The target is a BON domain-containing protein from Legionellales.

Target sequence: MKYIILICSIGLFLSSCQRLNSPDFFNLTPGDNVITQRVQTAFAQTPRLEKAPIDVSVEHGIVSLSGFVKTIRQSDTAESVATQVEGVKQVENNLIVRK

Starting nanobody, numbered sequentially along the chain: QVQLQESGGGLVQAGGSLRLSCAASGGPLIKYVMAWFRQAPGKAREFAAGITPSSRRTDYEDSVKGRFTISRDNAKNTMYLQMNSLKPEDTAVYYCAAKRYSDGESLSDEEPYEYWGKGTQVTVSS

Structure prediction before any mutation:
Amino acid sequence: MKYIILICSIGLFLSSCQRLNSPDFFNLTPGDNVITQRVQTAFAQTPRLEKAPIDVSVEHGIVSLSGFVKTIRQSDTAESVATQVEGVKQVENNLIVRK
Amino acid sequence: QVQLQESGGGLVQAGGSLRLSCAASGGPLIKYVMAWFRQAPGKAREFAAGITPSSRRTDYEDSVKGRFTISRDNAKNTMYLQMNSLKPEDTAVYYCAAKRYSDGESLSDEEPYEYWGKGTQVTVSS
Repeated sequence: MKYIILICSIGLFLSSCQRLNSPDFFNLTPGDNVITQRVQTAFAQTPRLEKAPIDVSVEHGIVSLSGFVKTIRQSDTAESVATQVEGVKQVENNLIVRK
Repeated sequence: QVQLQESGGGLVQAGGSLRLSCAASGGPLIKYVMAWFRQAPGKAREFAAGITPSSRRTDYEDSVKGRFTISRDNAKNTMYLQMNSLKPEDTAVYYCAAKRYSDGESLSDEEPYEYWGKGTQVTVSS
């Protein structure tokens, strides 16, 4: 009984050490999944981009935009909005402009 | 505050080439449209070339089109101007400039550019 409780206590202590050294606690840069969600949210909040079928892919802070927009202005707007998102290091604008 | 510094200017014979660099500090260039402007002696400063953050769009003044190539490397926080087939008329102080990319459909209008380098002299001899 007592010696089983001691084993559990040691296990909890090791878990606490890992939590203190967590990379997420000291990481001030958002991960790629967070950047993707923020870019998609920013596009949804941008009236000029309403219903534009834009695909967003992020790797190592590089945002790739693909899909279709109707005007060059929409393409520029999508790129501009993406560059304002925290953690974005570069934007690759592969949008196809088609009326 | 973004600060811009040009380099690579100098004296070159007509028909020669130069490559200008514009290094940025104080912030990432990814948020900015970048451009080169030039000012010949006794003339107003004029647009030479411009480029969007992704390099998707570029624009050139007609007199340099086909001879000058603007580019950028956002990872190095630097913009470039490759100048080929140089003419005496290209003699000017060349300035790099940056503006926020939020409403900038035109790359060539000087007024919206917020940040400017001090310029680098390019002299093309006959």

All structures and outcomes here were computed from predicted models of the interface, and none was measured.

## Candidate 1: R57K and E105Y

The binder's Arg57, in CDR2, formed a salt bridge with Asp76 on a target helix, while Glu105 in CDR3 had no steady contact. The prediction marked R57K with E105Y as probably a far worse binder, and no reliable pose emerged. Lysine keeps the charge but may not reproduce arginine's reach and geometry, though the new tyrosine could also have been responsible.

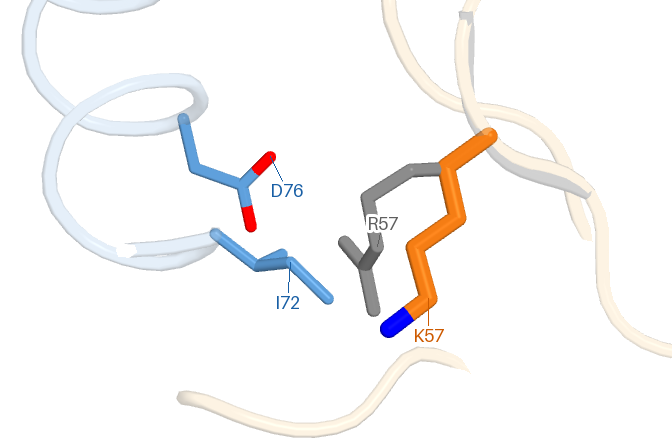
R57K laid onto the parent's pose near target Ile72 and Asp76, with the old side chain gray, the new one orange and target residues blue. These views use one predicted model apiece and draw its polar contacts as dashes; some don't hold up in repeat predictions, and the text doesn't count them.

## Candidate 2: I30F and R56G

In CDR1, Ile30 rested against the target's Thr83, Lys89 and Gln90. In CDR2, Arg56 hydrogen-bonded to the side chain of target Asn93 and the backbone of Asn93 and Leu95. The I30F/R56G variant was predicted to perform far worse than the parent and could not be placed with confidence. Glycine cannot supply those side-chain bonds, and phenylalanine may have crowded its site.

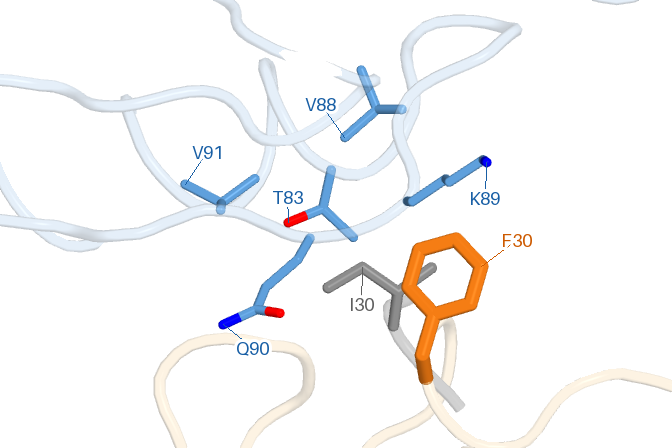
I30F beside target Thr83, Lys89 and Gln90.

## Candidate 3: I30K and E105Q

I30K put a charge where Ile30 met the target's Thr83, Lys89 and Gln90, and E105Q removed one from a position without steady contacts. The modelled association was much weaker than the parent's, with no dependable pose. A lysine near target Lys89 might be repelled, but the two mutations were not separated.

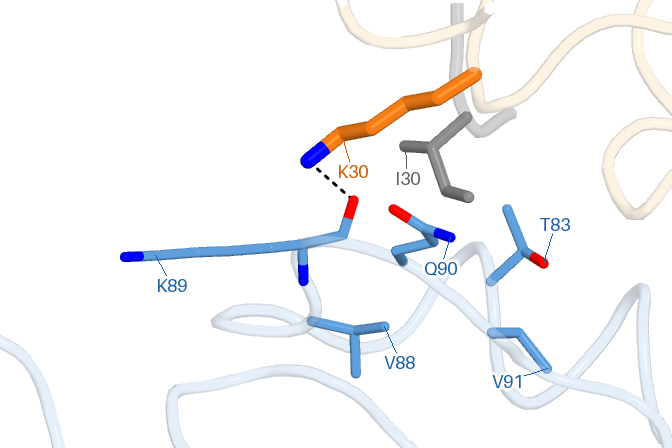
I30K beside target Thr83, Lys89 and Gln90.

## Candidate 4: T52S and R57M

CDR2's Thr52 only grazed target Glu79, while Arg57 paired with target Asp76. After T52S and R57M, predicted binding deteriorated sharply and the binder's placement became uncertain. Methionine is long but uncharged, so losing the salt bridge is a plausible cause.

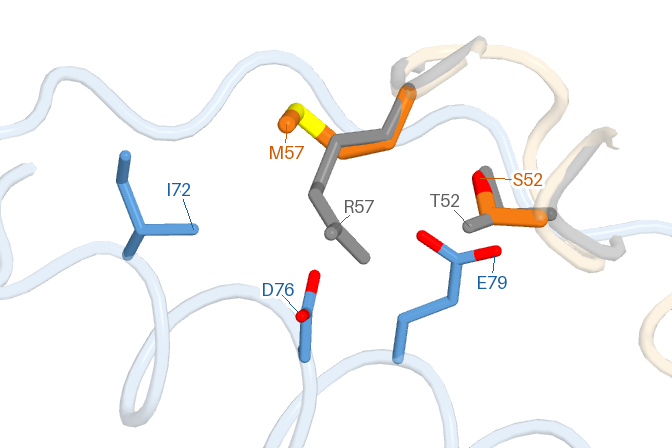
R57M and T52S laid onto the parent's pose near target Ile72, Asp76 and Glu79.

## Candidate 5: R56G and P112Y

R56G again removed the side chain that reached target Asn93 and Leu95, this time alongside P112Y at a CDR3 position with no lasting contact. With both mutations, the target was expected to find the binder a far looser partner. No convincing pose appeared. Both R56G variants had now fared badly, casting suspicion on the mutation they shared.

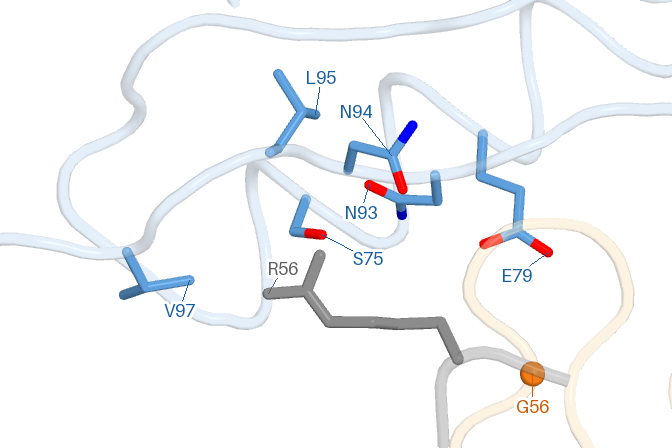
R56G laid onto the parent's pose near target Asn93 and Leu95.

## Candidate 6: P53F and E105D

Pro53 in CDR2 brushed the target's Glu79 and Thr83, and Glu105 had no stable contact. P53F with E105D came out as probably a much worse binder, without a trustworthy pose. Trading a compact proline for a large aromatic ring may have disturbed CDR2, although E105D cannot be cleared.

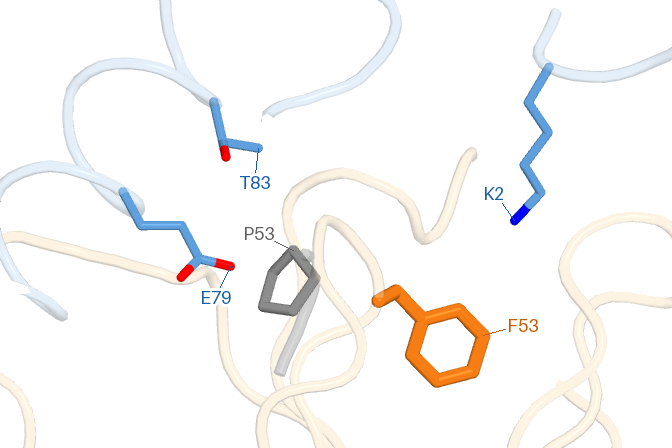
P53F with target Lys2, Glu79 and Thr83.

## Candidate 7: P53T and Y101R

P53T replaced the same lightly touching proline. Y101R replaced a CDR3 tyrosine that lay across target Asp76, Glu79 and Ser80, hydrogen-bonding to Asp76 and, through its backbone, to Ser80. The variant was predicted to perform on par with the parent, and the starting design stayed in place.

Thr53 hydrogen-bonded to target Glu79 through both backbone and side chain. The binder's Thr52 also bonded to Glu79, and Arg57 gained contact with target Ile72, but Arg101 only skimmed Ser80. Gains in CDR2 may have offset the loss of the ring.

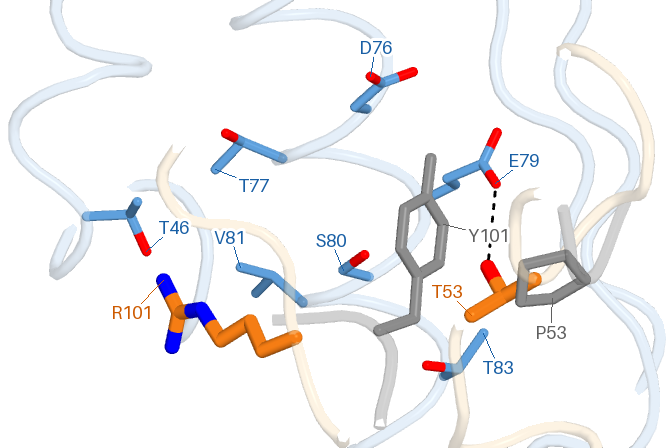
Y101R and P53T among target Asp76, Glu79, Ser80 and Thr83.

## Candidate 8: I30T and R100K

I30T put a smaller, polar residue where Ile30 touched target Thr83, Lys89 and Gln90. R100K changed a CDR3 residue with no steady contact. The computed association was stronger than the parent's, and both mutations were carried forward.

Thr30 kept contact with target Gln90 and hydrogen-bonded to the backbone of Lys89. The binder's neighboring Lys31 settled against target Thr83 and Val88, bonding to the Val88 backbone. Ser54 lost its packing against target Glu79, and Tyr101 lost its backbone bond to Ser80. A small hydroxyl side chain seems suited to this loop's exposed backbone. Lys100 still made no steady contact, but neither mutation was tested alone.

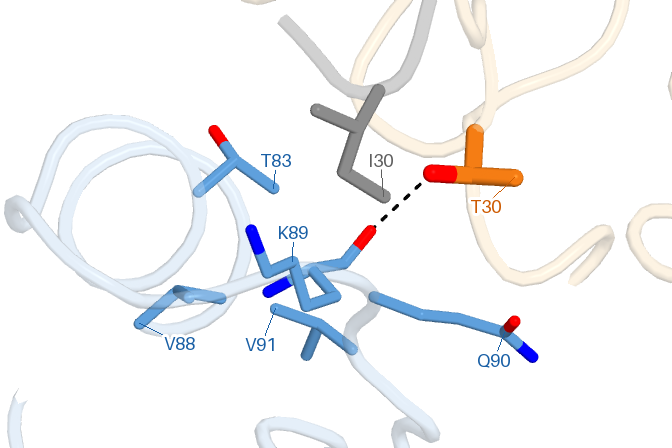
I30T beside target Thr83, Val88, Lys89 and Gln90.

## Candidate 9: D103P

In the new parent, CDR3's Asp103 formed salt bridges with the target's Arg48 and Arg73, and both touched and hydrogen-bonded to Thr77. Predicted binding after D103P remained comparable, and the mutation was not kept. Pro103 leaned on target Ser80, while Tyr101 gained a bond to the target's Asp76 backbone. Either these contacts compensated or the salt bridges were worth less than they looked.

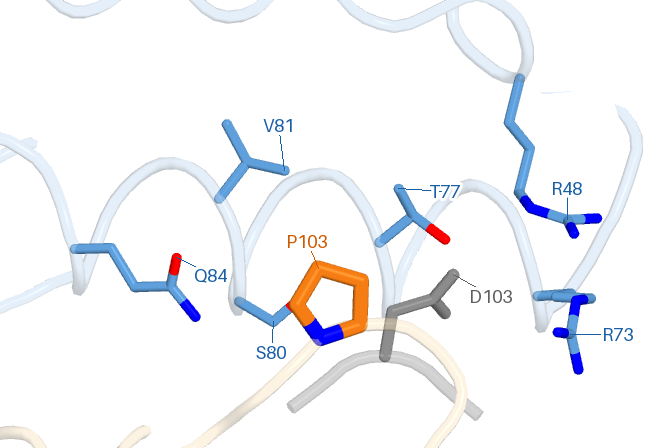
D103P near target Arg48, Arg73, Thr77 and Ser80.

## Candidate 10: D103N

D103N kept the shape of Asp103 but removed the charge that paired with target Arg48 and Arg73. The target was expected to find this binder an essentially unchanged partner, so the parent stayed. Asn103 hydrogen-bonded to Arg48 and Thr77 and remained against Thr77. Together with D103P, this suggested that the negative charge was dispensable.

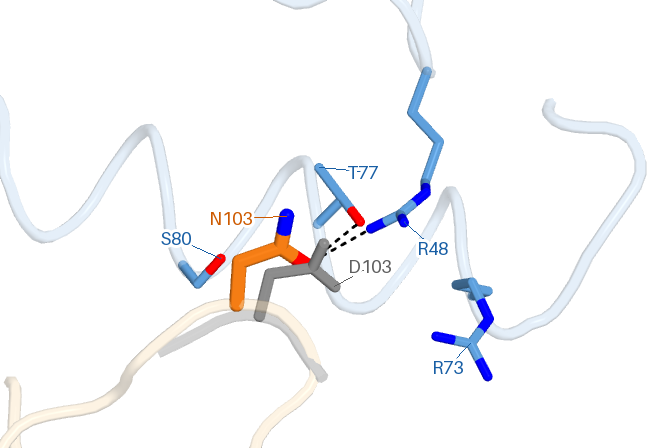
D103N near target Arg48, Arg73 and Thr77.

## Candidate 11: R56S and R57S

These mutations shortened both CDR2 arginines, which reached target Asn93 and Leu95 (Arg56) and Asp76 (Arg57). The model rated the pair as probably a far worse binder and found no reliable pose. Serine is presumably too short to replace either set of contacts, and it cannot form a salt bridge.

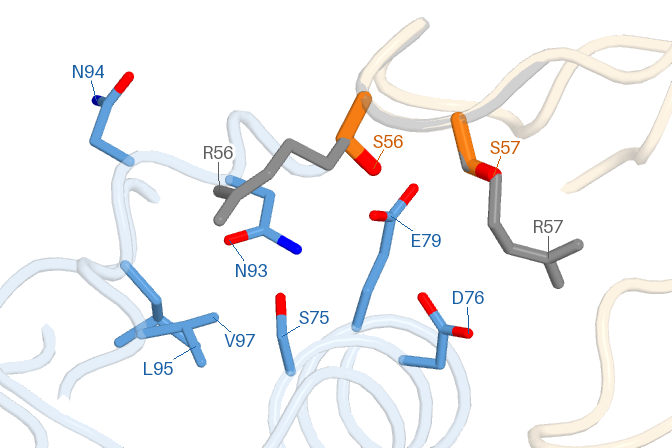
R56S and R57S laid onto the parent's pose near target Asp76, Asn93 and Leu95.

## Candidate 12: S54I and D103W

CDR2's Ser54 hydrogen-bonded to target Glu79 through its backbone and hydroxyl, while Asp103 faced target Arg48, Arg73 and Thr77. The S54I/D103W variant performed far below the parent in the prediction, and its pose was unresolved. Position 103 had tolerated other changes, which makes the lost hydroxyl a suspect, but tryptophan is much bulkier than proline or asparagine.

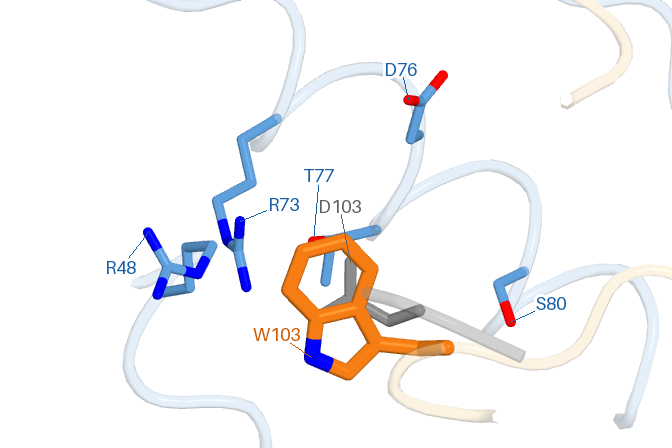
D103W near target Arg48, Arg73 and Thr77.

## Candidate 13: R56N

R56N alone replaced the arginine that bonded to target Asn93 and Leu95. The predicted association was much weaker than the parent's. Asn56 still touched Asn93 but made none of the hydrogen bonds. Farther away, Lys31 lost its packing against target Val88, and Asp103 lost its salt bridge to Arg73. This single mutation suggested that arginine's long reach helps seat the whole binder.

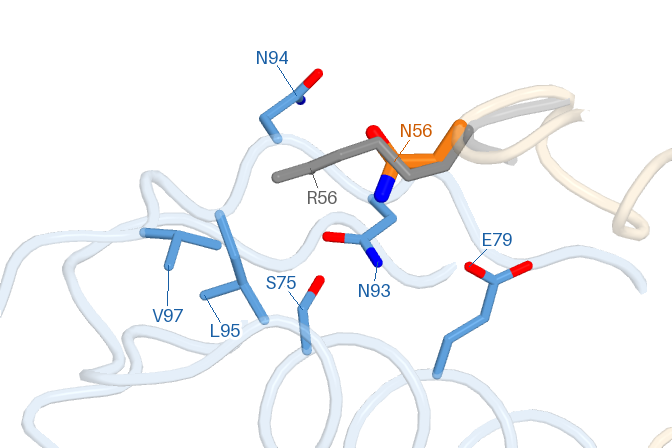
R56N beside target Asn93 and Leu95.

## Candidate 14: K31H and R56Q

Lys31 lay against the target's Thr83, Val88 and Lys89 and bonded to the backbone of Thr83 and Val88. Arg56 held target Asn93 and Leu95. With K31H and R56Q, modelled binding fell steeply and no credible pose remained. Both replacements are polar, but they may lack the length and charge needed to engage those backbone carbonyls.

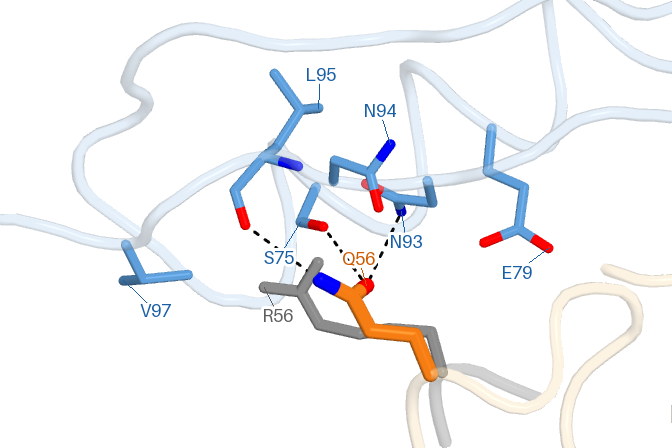
R56Q beside target Asn93 and Leu95.

## Candidate 15: T30F and S54H

T30F and S54H put rings in place of two small hydroxyl residues, one bonded to the target's Lys89 backbone and the other to Glu79. The target was predicted to find this variant a much looser partner, and the pose was uncertain. Either ring could have cost a hydrogen bond while crowding its surroundings.

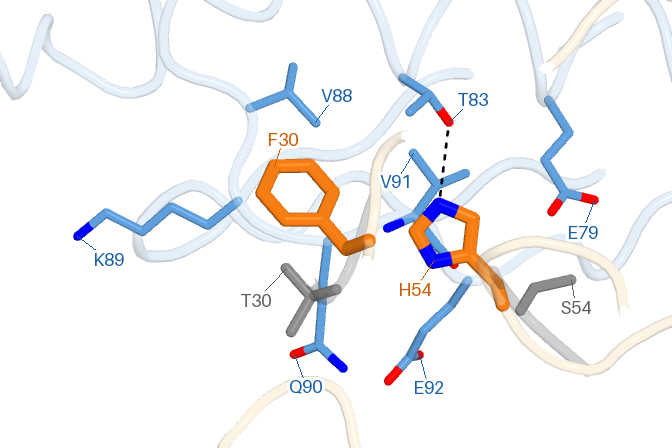
S54H and T30F near target Glu79, Lys89 and Gln90.

## Candidate 16: Y101F

In the parent, Tyr101 hydrogen-bonded to target Asp76, lay against Glu79 and Ser80, and made a backbone bond to Gln84. The prediction marked Y101F as probably a better binder, and it became the new parent.

Phe101 lay across Asp76, Glu79 and Ser80 without those hydrogen bonds. The ring's fit against the helix apparently mattered more than the hydroxyl, which may not have repaid the cost of shedding water.

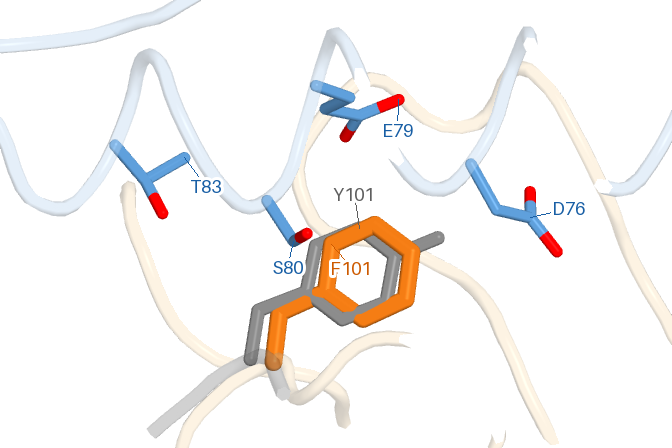
Y101F against target Asp76, Glu79 and Ser80.

## Candidate 17: T30N and K31Q

Thr30 and Lys31 bonded CDR1 to the target's backbone at Lys89, Thr83 and Val88. The T30N/K31Q variant was predicted to perform far worse than the parent.

Asn30 only grazed target Thr83, Val88 and Lys89, and Gln31 only brushed Thr83 and Gln84. The binder's Arg57 gave up packing against target Asp76 for Ile72, while Ser54 and Asp103 gained packing against Glu79 and Arg73. These shifts apparently could not make up for the lost CDR1 hydrogen bonds.

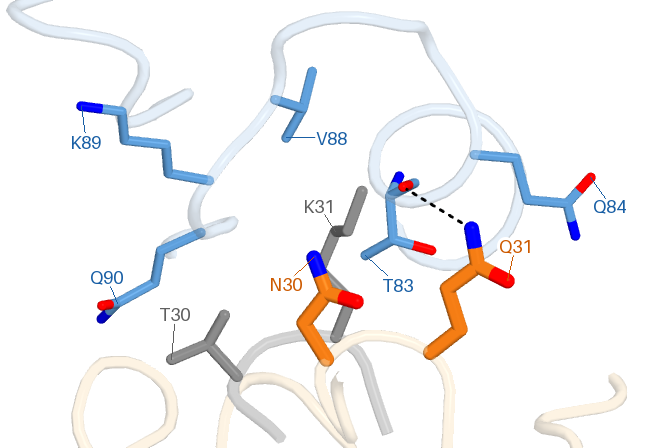
K31Q and T30N near target Thr83, Gln84, Val88 and Lys89.

## Candidate 18: S54Y

Ser54 bonded to target Glu79 and now also touched Asn93. With S54Y, the computed association was far weaker than the parent's, and the binder had no dependable placement. Tyrosine keeps a hydroxyl but holds it much farther out. As with isoleucine and histidine, the space between the target's helix and strand was probably too tight.

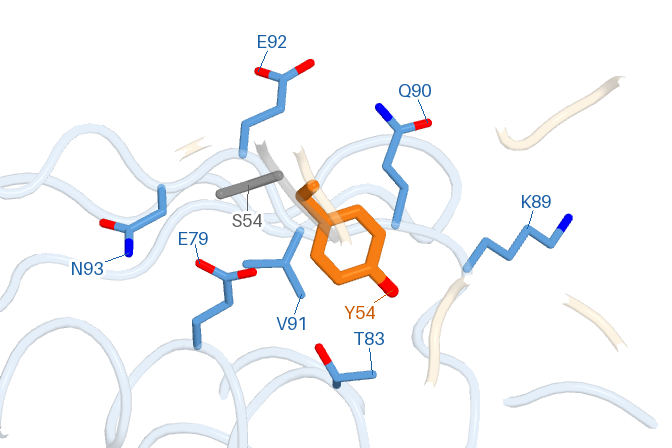
S54Y near target Glu79 and Asn93.

## Candidate 19: R56D

R56D reversed the charge of the residue that bonded to target Asn93 and the Leu95 backbone. Predicted binding deteriorated greatly, with no reliable pose. Aspartate is short, cannot donate arginine's hydrogen bonds, and may be repelled by nearby target Glu79.

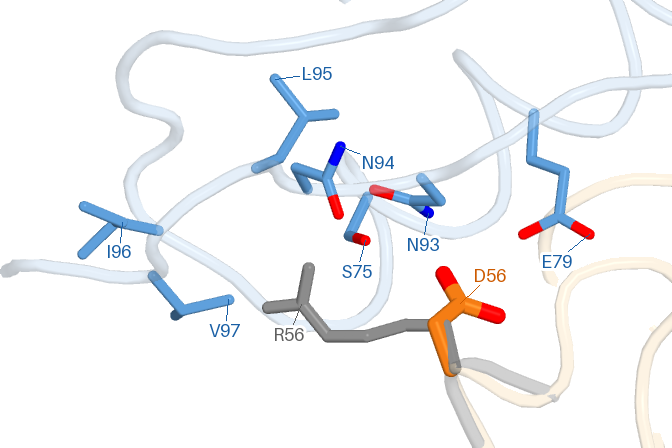
R56D laid onto the parent's pose near target Glu79, Asn93 and Leu95.

## The final design

The best design was candidate 16, carrying I30T, R100K and Y101F. It was predicted to bind far better than the starting nanobody, with a confidently modelled interface.

Final sequence: QVQLQESGGGLVQAGGSLRLSCAASGGPLTKYVMAWFRQAPGKAREFAAGITPSSRRTDYEDSVKGRFTISRDNAKNTMYLQMNSLKPEDTAVYYCAAKKFSDGESLSDEEPYEYWGKGTQVTVSS

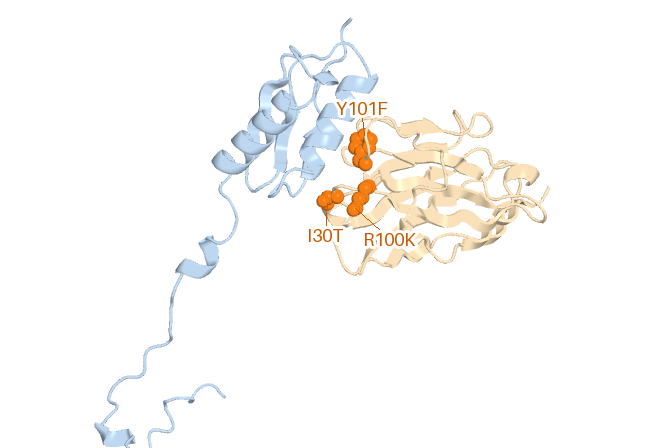
The final complex, with the target pale blue, the binder pale orange and the side chains that differ from the start as orange spheres.

## What this target wants

The predictions favor a binder that covers the target helix around Asp76, Glu79 and Ser80 while hydrogen-bonding to the exposed backbone nearby. In CDR2, they favor a small hydroxyl residue at 54 for target Glu79 and arginine at 56 for Asn93 and Leu95, both supported by single mutations. Arginine at 57 also appears to suit target Asp76, though it was only replaced alongside other changes.

In CDR1, the predictions favor Thr30 and Lys31 against the target backbone at Thr83, Val88 and Lys89. In CDR3, they prefer phenylalanine to tyrosine at 101. Position 103 is more forgiving, with aspartate, asparagine and proline faring alike.

The changes to avoid are bulky side chains at 54 and shorter or acidic ones at 56. On the weaker evidence of paired mutations, the predictions also disfavor phenylalanine at 30 or 53, tryptophan at 103, and replacing Lys31 or Arg57.